Client: The target is the PRC barrel domain of ribosome maturation factor RimM from Synechococcus sp. The site consists mostly of strands, with a few loop residues.

Target sequence: PEEYHYSDLIGLAVYHQGRLLGHVSAIWAAGQDVLEIATPDKRQVLIPFVKALVPVVDLEKGELQVQPPPGL

Starting nanobody: EVQLVESGGGLVQPGRSLTLSCAASGFTVSSYGMGWYRQAPGKQRELVAAILNNLILYADSVKGRFTISRDNAKNSIYLQMNSLRPEDTALYYCARMERTGGMYTADVWGQGTQVTVSS

The two are predicted to dock like this:
């Protein structure tokens, strides 16, 4: 399913390039949903929640994968 | 050198307005994500508003009352705060957010400007 409740997304582990970036701590609704990620080093990270940037949402594993854009 | 300098804070009565300013140097504000965060005593720092490329975000608690804006000619961002409430009392920080891989990471912070809303 392509629809998600915000509460289902809170706490999911977020992987970037195969490495754990952190966990979803909040979701921002602004015409476009944006994920806020809590990282182990307490940085503030925001990711637009679009298929091009978040191609995998796996609620059963409790994971998201974020796709890097081309390096340039 | 990269710096962010906030100003415009103060003590105001509930229902009044303030405009916060954040002057940037060492980089161009239009090339980065920019945001306002706040931290009340005993609480975690929280995002209040941000401009991420063409997206503008607001916390639910400030929607309709606060407006973030950017003035590229002055290399500054602003937070117009209307209808202020006691719960808006906090130290307000400007942040630059580097965009890498479509993600925005806050990497430069100002020193903060205090907003106190009290009767």
């Amino acid at each position: 399913p392509e629809e998600y409740h915000y509460s289902d997304l809170i706490g999911l582990a977020v992987y970037h390039q195969g490495r754990l970036l952190g966990h979803v701590s909040a979701i921002w609704a602004a015409g476009q949903d944006v994920l806020e990620i809590a990282t182990p080093d307490k940085r503030q990270v925001l990711i637009p929640f679009v298929k091009a940037l978040v191609p995998v949402v796996d609620l059963e594993k409790g994971e998201l994968q974020v796709q890097p854009p081309p390096g340039l | 050198e990269v710096q962010l300098v906030e100003s415009g804070g103060g003590l105001v009565q509930p229902g009044r307005s303030l405009t916060l300013s954040c002057a940037a140097s060492g980089f161009t504000v239009s090339s980065y994500g920019m945001g306002w965060y706040r931290q009340a005593p005993g609480k975690q720092r929280e995002l209040v508003a941000a401009i991420l490329n063409n997206l503008i975000l607001y916390a639910d608690s400030v929607k309709g009352r606060f407006t973030i804006s950017r003035d590229n000619a002055k290399n500054s961002i602003y937070l117009q705060m209307n209808s202020l409430r006691p719960e808006d009392t906090a130290l307000y920080y400007c942040a630059r957010m580097e965009r890498t891989g479509g993600m925005y990471t806050a990497d430069v912070w100002g020193q903060g400007t205090q907003v106190t809303v009290s009767s």

How do they fit together?

Consultant: Every structure and outcome here is a computed prediction, with nothing measured experimentally. Numbering is sequential along each chain, without an antibody scheme.

The binder's L47, L52, L57, A59 and M97 cover a hydrophobic patch formed by target W28, V34 and L46. In CDR3, Y104 and A106 make backbone hydrogen bonds with target L46 and Q44, while M103 rests against target H16, V45 and I47.

Client: What does S31D/G101F do to the binder?

Consultant: It outperforms the start in silico and becomes the incumbent, the design that subsequent mutations build on. G101 only grazes target L53 and P69, whereas phenylalanine lies against target H16. Position 31 makes no lasting contact either way. The aromatic contact may explain the gain, but neither mutation is isolated.

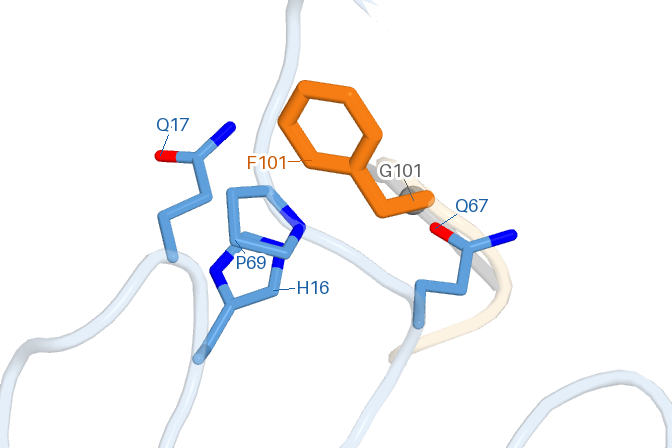
G101F near target H16, Q17, Q67 and P69, with the old side chain gray, the new one orange and target residues blue. Each close-up shows one of several predicted models, with close polar atoms joined by dashes; the text counts only contacts that most of the models share.

Client: And L57I/G102Y?

Consultant: This mutant underperforms the incumbent badly, with no reliable binding pose predicted. L57 normally touches target W28 and V34, and G102 skims target P48 and L53. Either altered branching at 57 or bulk at 102 could be responsible.

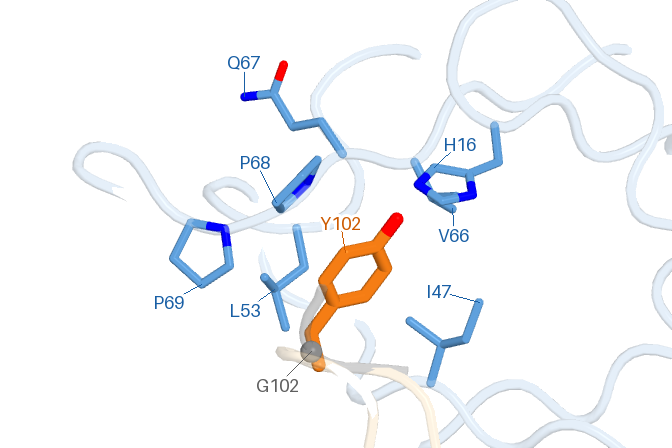
G102Y beside target H16, I47, L53 and V66 to P69.

Client: What about R99E?

Consultant: It underperforms in silico. Neither side chain holds a steady contact with the target, so the contacts do not explain the cost of this charge reversal.

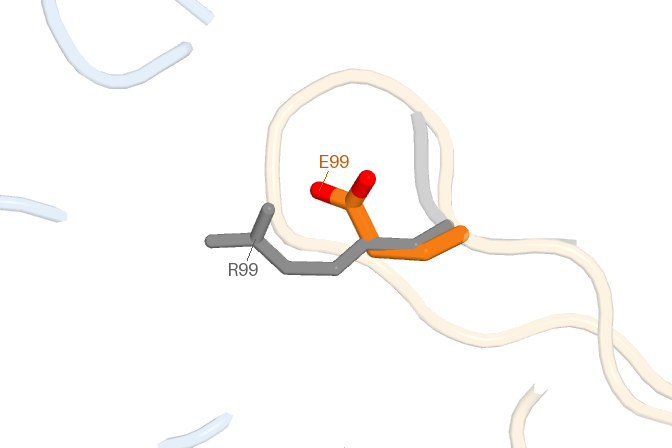
R99E, with no target residue near enough to draw.

Client: How does L57M/Y104M fare?

Consultant: It underperforms by a wide margin, and no convincing pose emerges. The mutations replace the leucine on target W28 and V34 and the ring on target P48. Flexible methionines may fit these surfaces less well, though their effects cannot be separated here.

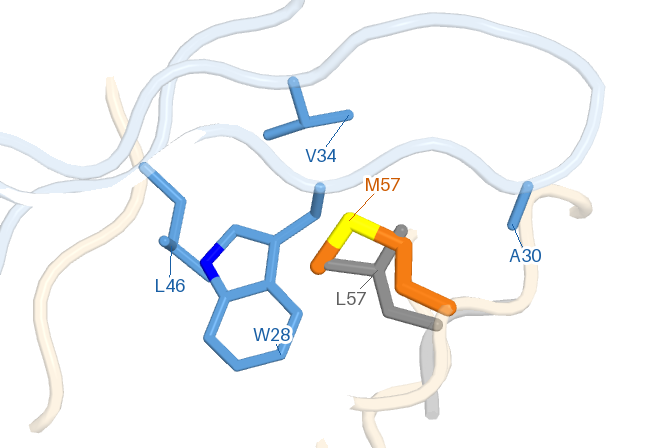
L57M among target W28, A30, V34 and L46.

Client: What happens with G102I?

Consultant: The mutant greatly underperforms in silico and cannot be placed confidently on the target. Glycine hardly touches target P48 and L53, yet replacing it is enough to upset the prediction. There may be no room for a side chain, or the loop may need glycine's backbone freedom.

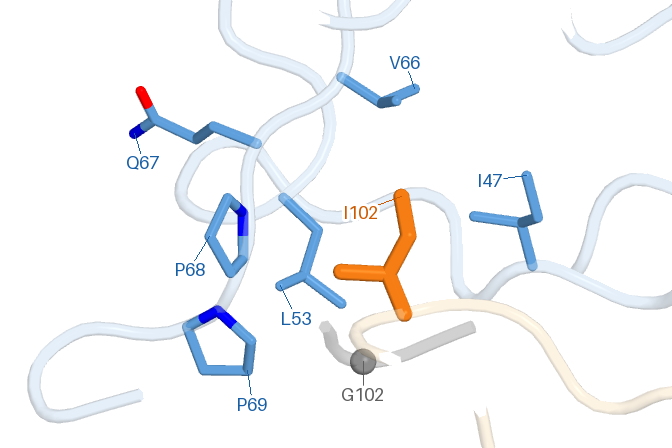
G102I near target I47, L53 and V66 to P69.

Client: And A59F/F101H/G102M/Y104S?

Consultant: It underperforms severely, with no dependable pose. Side chains that meet target W28, H16 and P48 all change at once. Losing G102 might suffice, but no single mutation can be blamed.

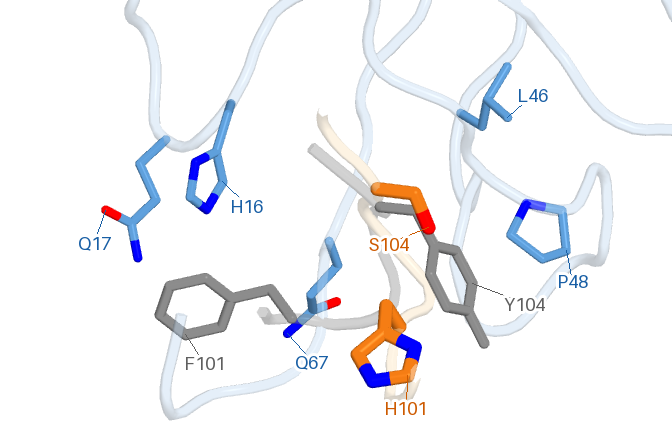
Y104S and F101H with target H16, Q17, L46, P48 and Q67.

Client: What does Y58I bring?

Consultant: It outperforms the incumbent in silico and is carried forward with S31D/G101F. Either residue at this CDR2 position only brushes target W28. However, binder L57 now reaches target A30, and binder A106 settles against target Q44, suggesting an indirect benefit to how the binder sits.

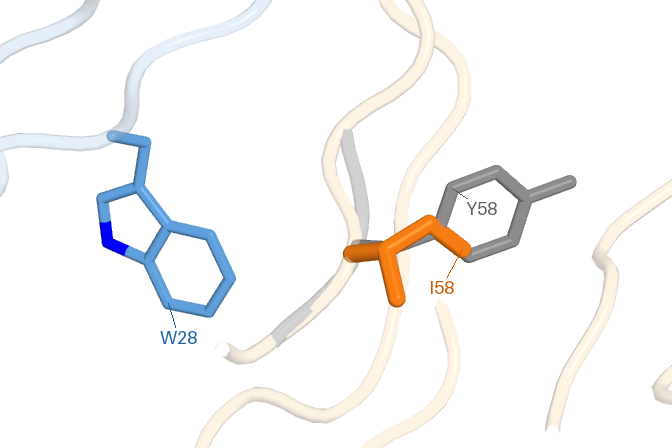
Y58I next to target W28.

Client: How about V29I/I58Y/F101G/T105V?

Consultant: That combination underperforms heavily. It reverses Y58I and removes the phenylalanine from target H16, while position 105 shifts from target R43 to V45. Position 29 stays out of contact. Binder M103 also leaves target H16, and binder A106 loses its packing against target Q44. Several losses may add up.

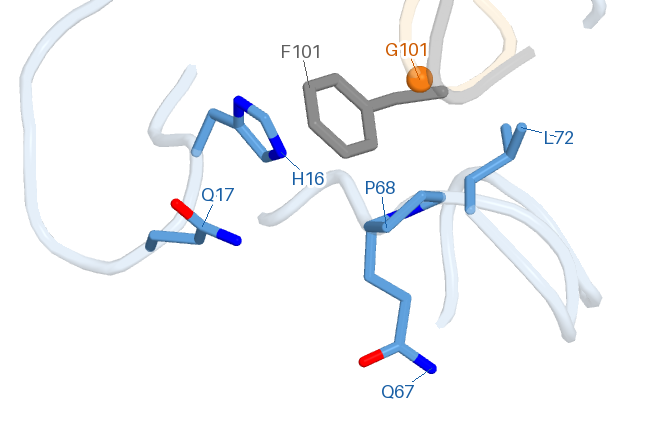
F101G with target H16, Q17, Q67, P68 and L72.

Client: And T105E?

Consultant: It performs about level with the incumbent and is not kept. Threonine already leans on target R43. Glutamate adds a salt bridge to it and a contact with target V45. The charges are complementary, but the cost of shedding water may offset their attraction.

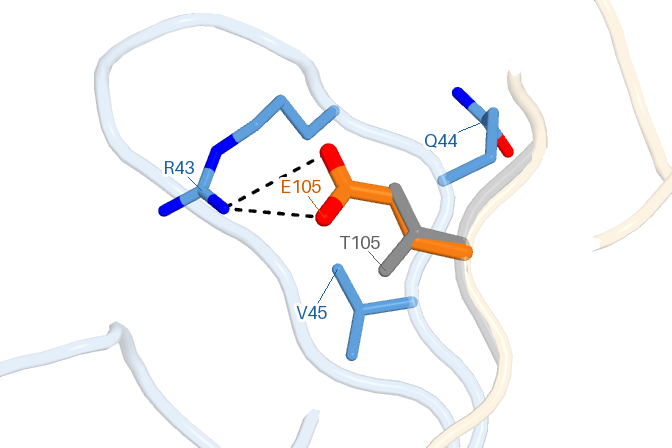
T105E alongside target R43, Q44 and V45.

Client: What comes of L52Q?

Consultant: It underperforms drastically in silico, leaving no trustworthy pose. In the incumbent, L52 nestles against target V34 and L46. Glutamine is similar in size, so the likely problem is a polar amide on a hydrophobic surface.

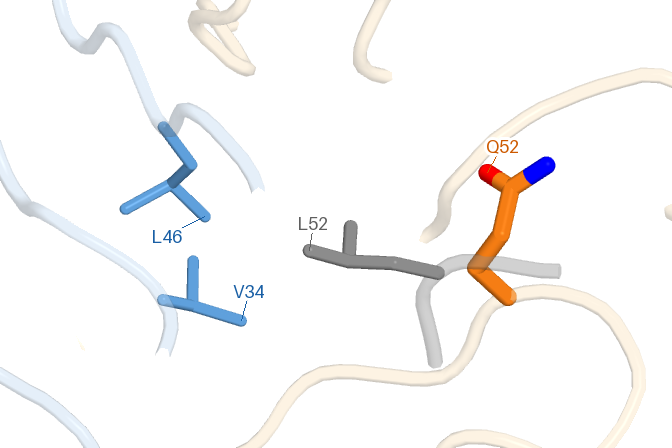
L52Q, laid onto the earlier design's pose, by target V34 and L46.

Client: What about L57M/M97I?

Consultant: This pair underperforms. Methionine at 57 keeps target W28 and V34 and trades A30 for L46, while isoleucine at 97 loses target L46. CDR3 contacts shift too: F101 moves from target H16 to L72, and A106 loses its hydrogen bond to target Q44. Either mutation could be the cause. Since a pose survives here with L57M, Y104M looks more suspect in the earlier pairing.

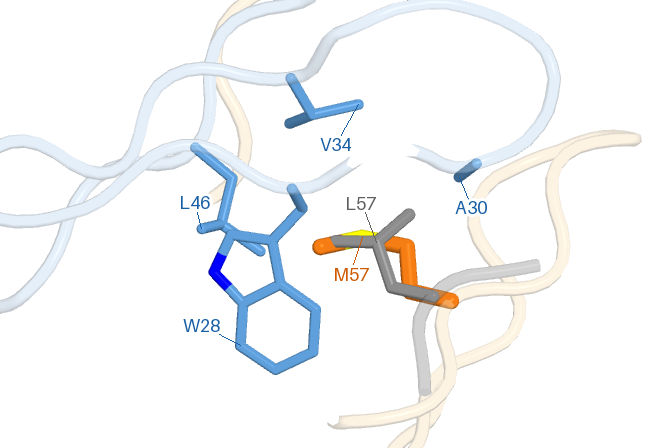
L57M against target W28, A30, V34 and L46.

Client: And T100D/T105E?

Consultant: It roughly ties in silico, so the incumbent stays. E105 again pairs with target R43, and position 100 has no stable target contact before or after. The extra acid brings no evident benefit.

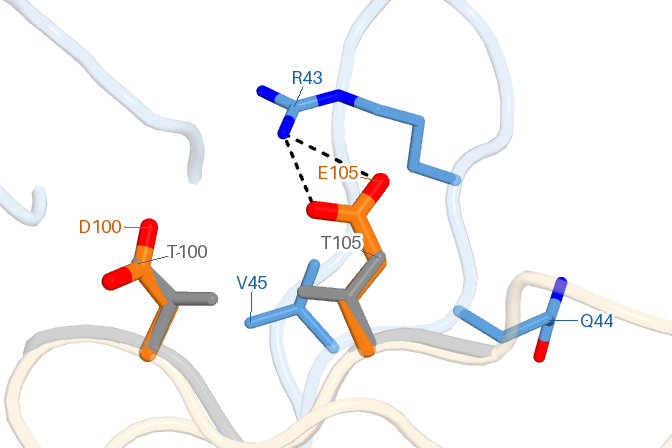
T105E and T100D with target R43, Q44 and V45.

Client: How does T105W compare?

Consultant: It underperforms the incumbent. Tryptophan retains target R43 and reaches L21 and V45, but binder Y37 loses target Q44, binder A106 loses its hydrogen bond there, and binder M103 leaves target V66. The large ring may gain its contacts by displacing its neighbors.

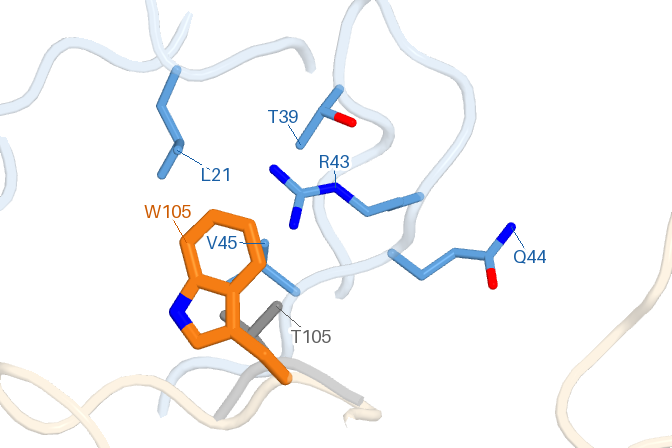
W105, from T105W, amid target L21, T39, R43, Q44 and V45.

Client: What does M97L do?

Consultant: It is on a par with the incumbent and is not adopted. Methionine rests on target L46, whereas the shorter leucine scarcely reaches it, so close packing here seems dispensable.

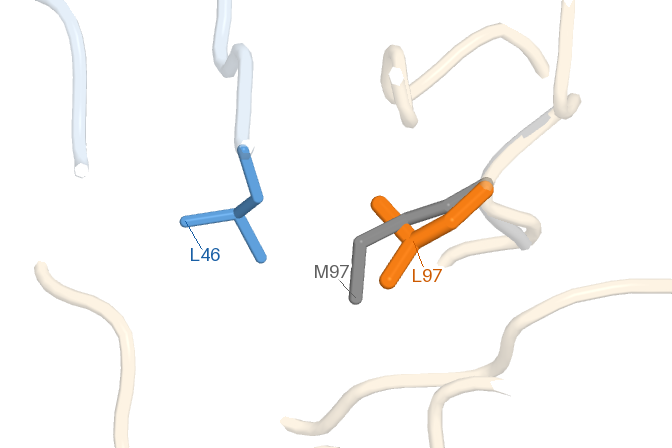
M97L beside target L46.

Client: And L52W/I58L?

Consultant: In silico, it underperforms by a long way. Tryptophan still meets target V34 and L46, and position 58 still grazes target W28, but binder Y37 and A106 both lose target Q44. Extra bulk at 52 plausibly shifts the binder, although I58L may contribute.

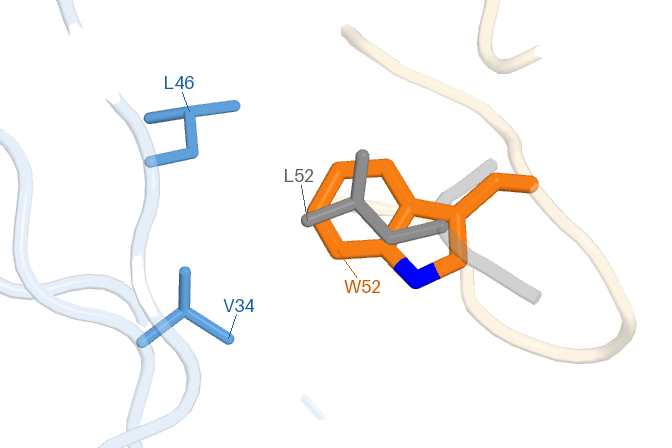
L52W at target V34 and L46.

Client: What about L57A/G102W?

Consultant: It underperforms sharply, and the pose becomes uncertain. Alanine removes most of the side chain covering target W28, A30 and V34, while tryptophan puts a large ring near target P48 and L53, where isoleucine already fails. Both could hurt.

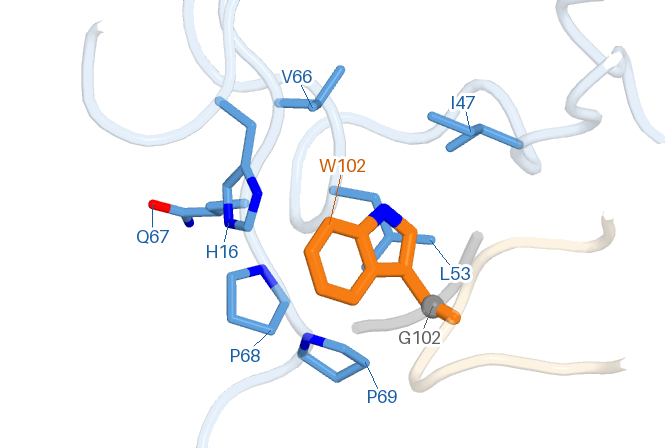
G102W facing target H16, I47, L53 and V66 to P69.

Client: How does M97L/E98P/F101G/T105E fare?

Consultant: It outperforms the incumbent in silico and replaces it. E105 forms the salt bridge to target R43, L97 loosens from target L46, and G101 gives up target H16. Position 98 has no steady contact either way. Binder M103 exchanges target V66 for V45, and target Q44 loses both its contact with binder Y37 and its hydrogen bond to binder A106.

These contacts do not readily explain the gain, especially as M97L and T105E are each neutral alone. Proline might stiffen CDR3 in a useful shape, but no mutant isolates it.

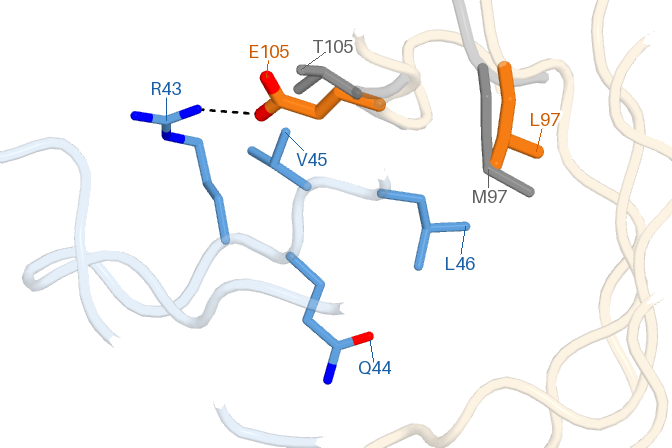
T105E and M97L along target R43, Q44, V45 and L46.

Client: Which design is best overall?

Consultant: The one carrying S31D/Y58I/M97L/E98P/T105E, with position 101 back to glycine. It far outperforms the start in silico, and its interface is predicted with confidence.

Final sequence: EVQLVESGGGLVQPGRSLTLSCAASGFTVSDYGMGWYRQAPGKQRELVAAILNNLILIADSVKGRFTISRDNAKNSIYLQMNSLRPEDTALYYCARLPRTGGMYEADVWGQGTQVTVSS

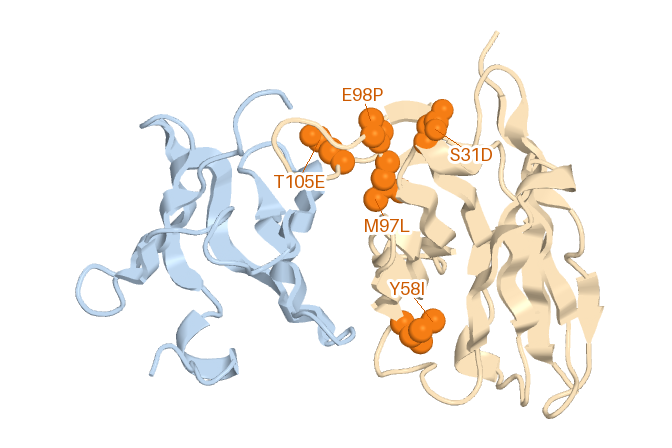
The final complex, with the target pale blue, the binder pale orange and side chains that differ from the start as orange spheres.

Client: So what does this target want from a binder?

Consultant: The predictions favor moderately sized hydrophobic side chains over target W28, A30, V34 and L46, supplied by binder L47, L52, L57 and A59, with L55 against target Q32. Isoleucine is preferred to tyrosine at binder position 58, apparently indirectly.

In CDR3, they favor keeping G102, the hydrophobic M103 against target H16, V45 and I47, and the aromatic Y104 on target P48, with its backbone bonded to target L46. Binder E105 complements target R43, though a gain appears only together with M97L/E98P/F101G. In that setting, the binder needs neither a ring at 101 nor the hydrogen bond to target Q44.

They disfavor replacing binder G102, putting glutamine at 52, glutamate at 99 or tryptophan at 105. Bulk at 52 and replacements for L57 or Y104 also look risky, though that evidence comes only from combined mutations.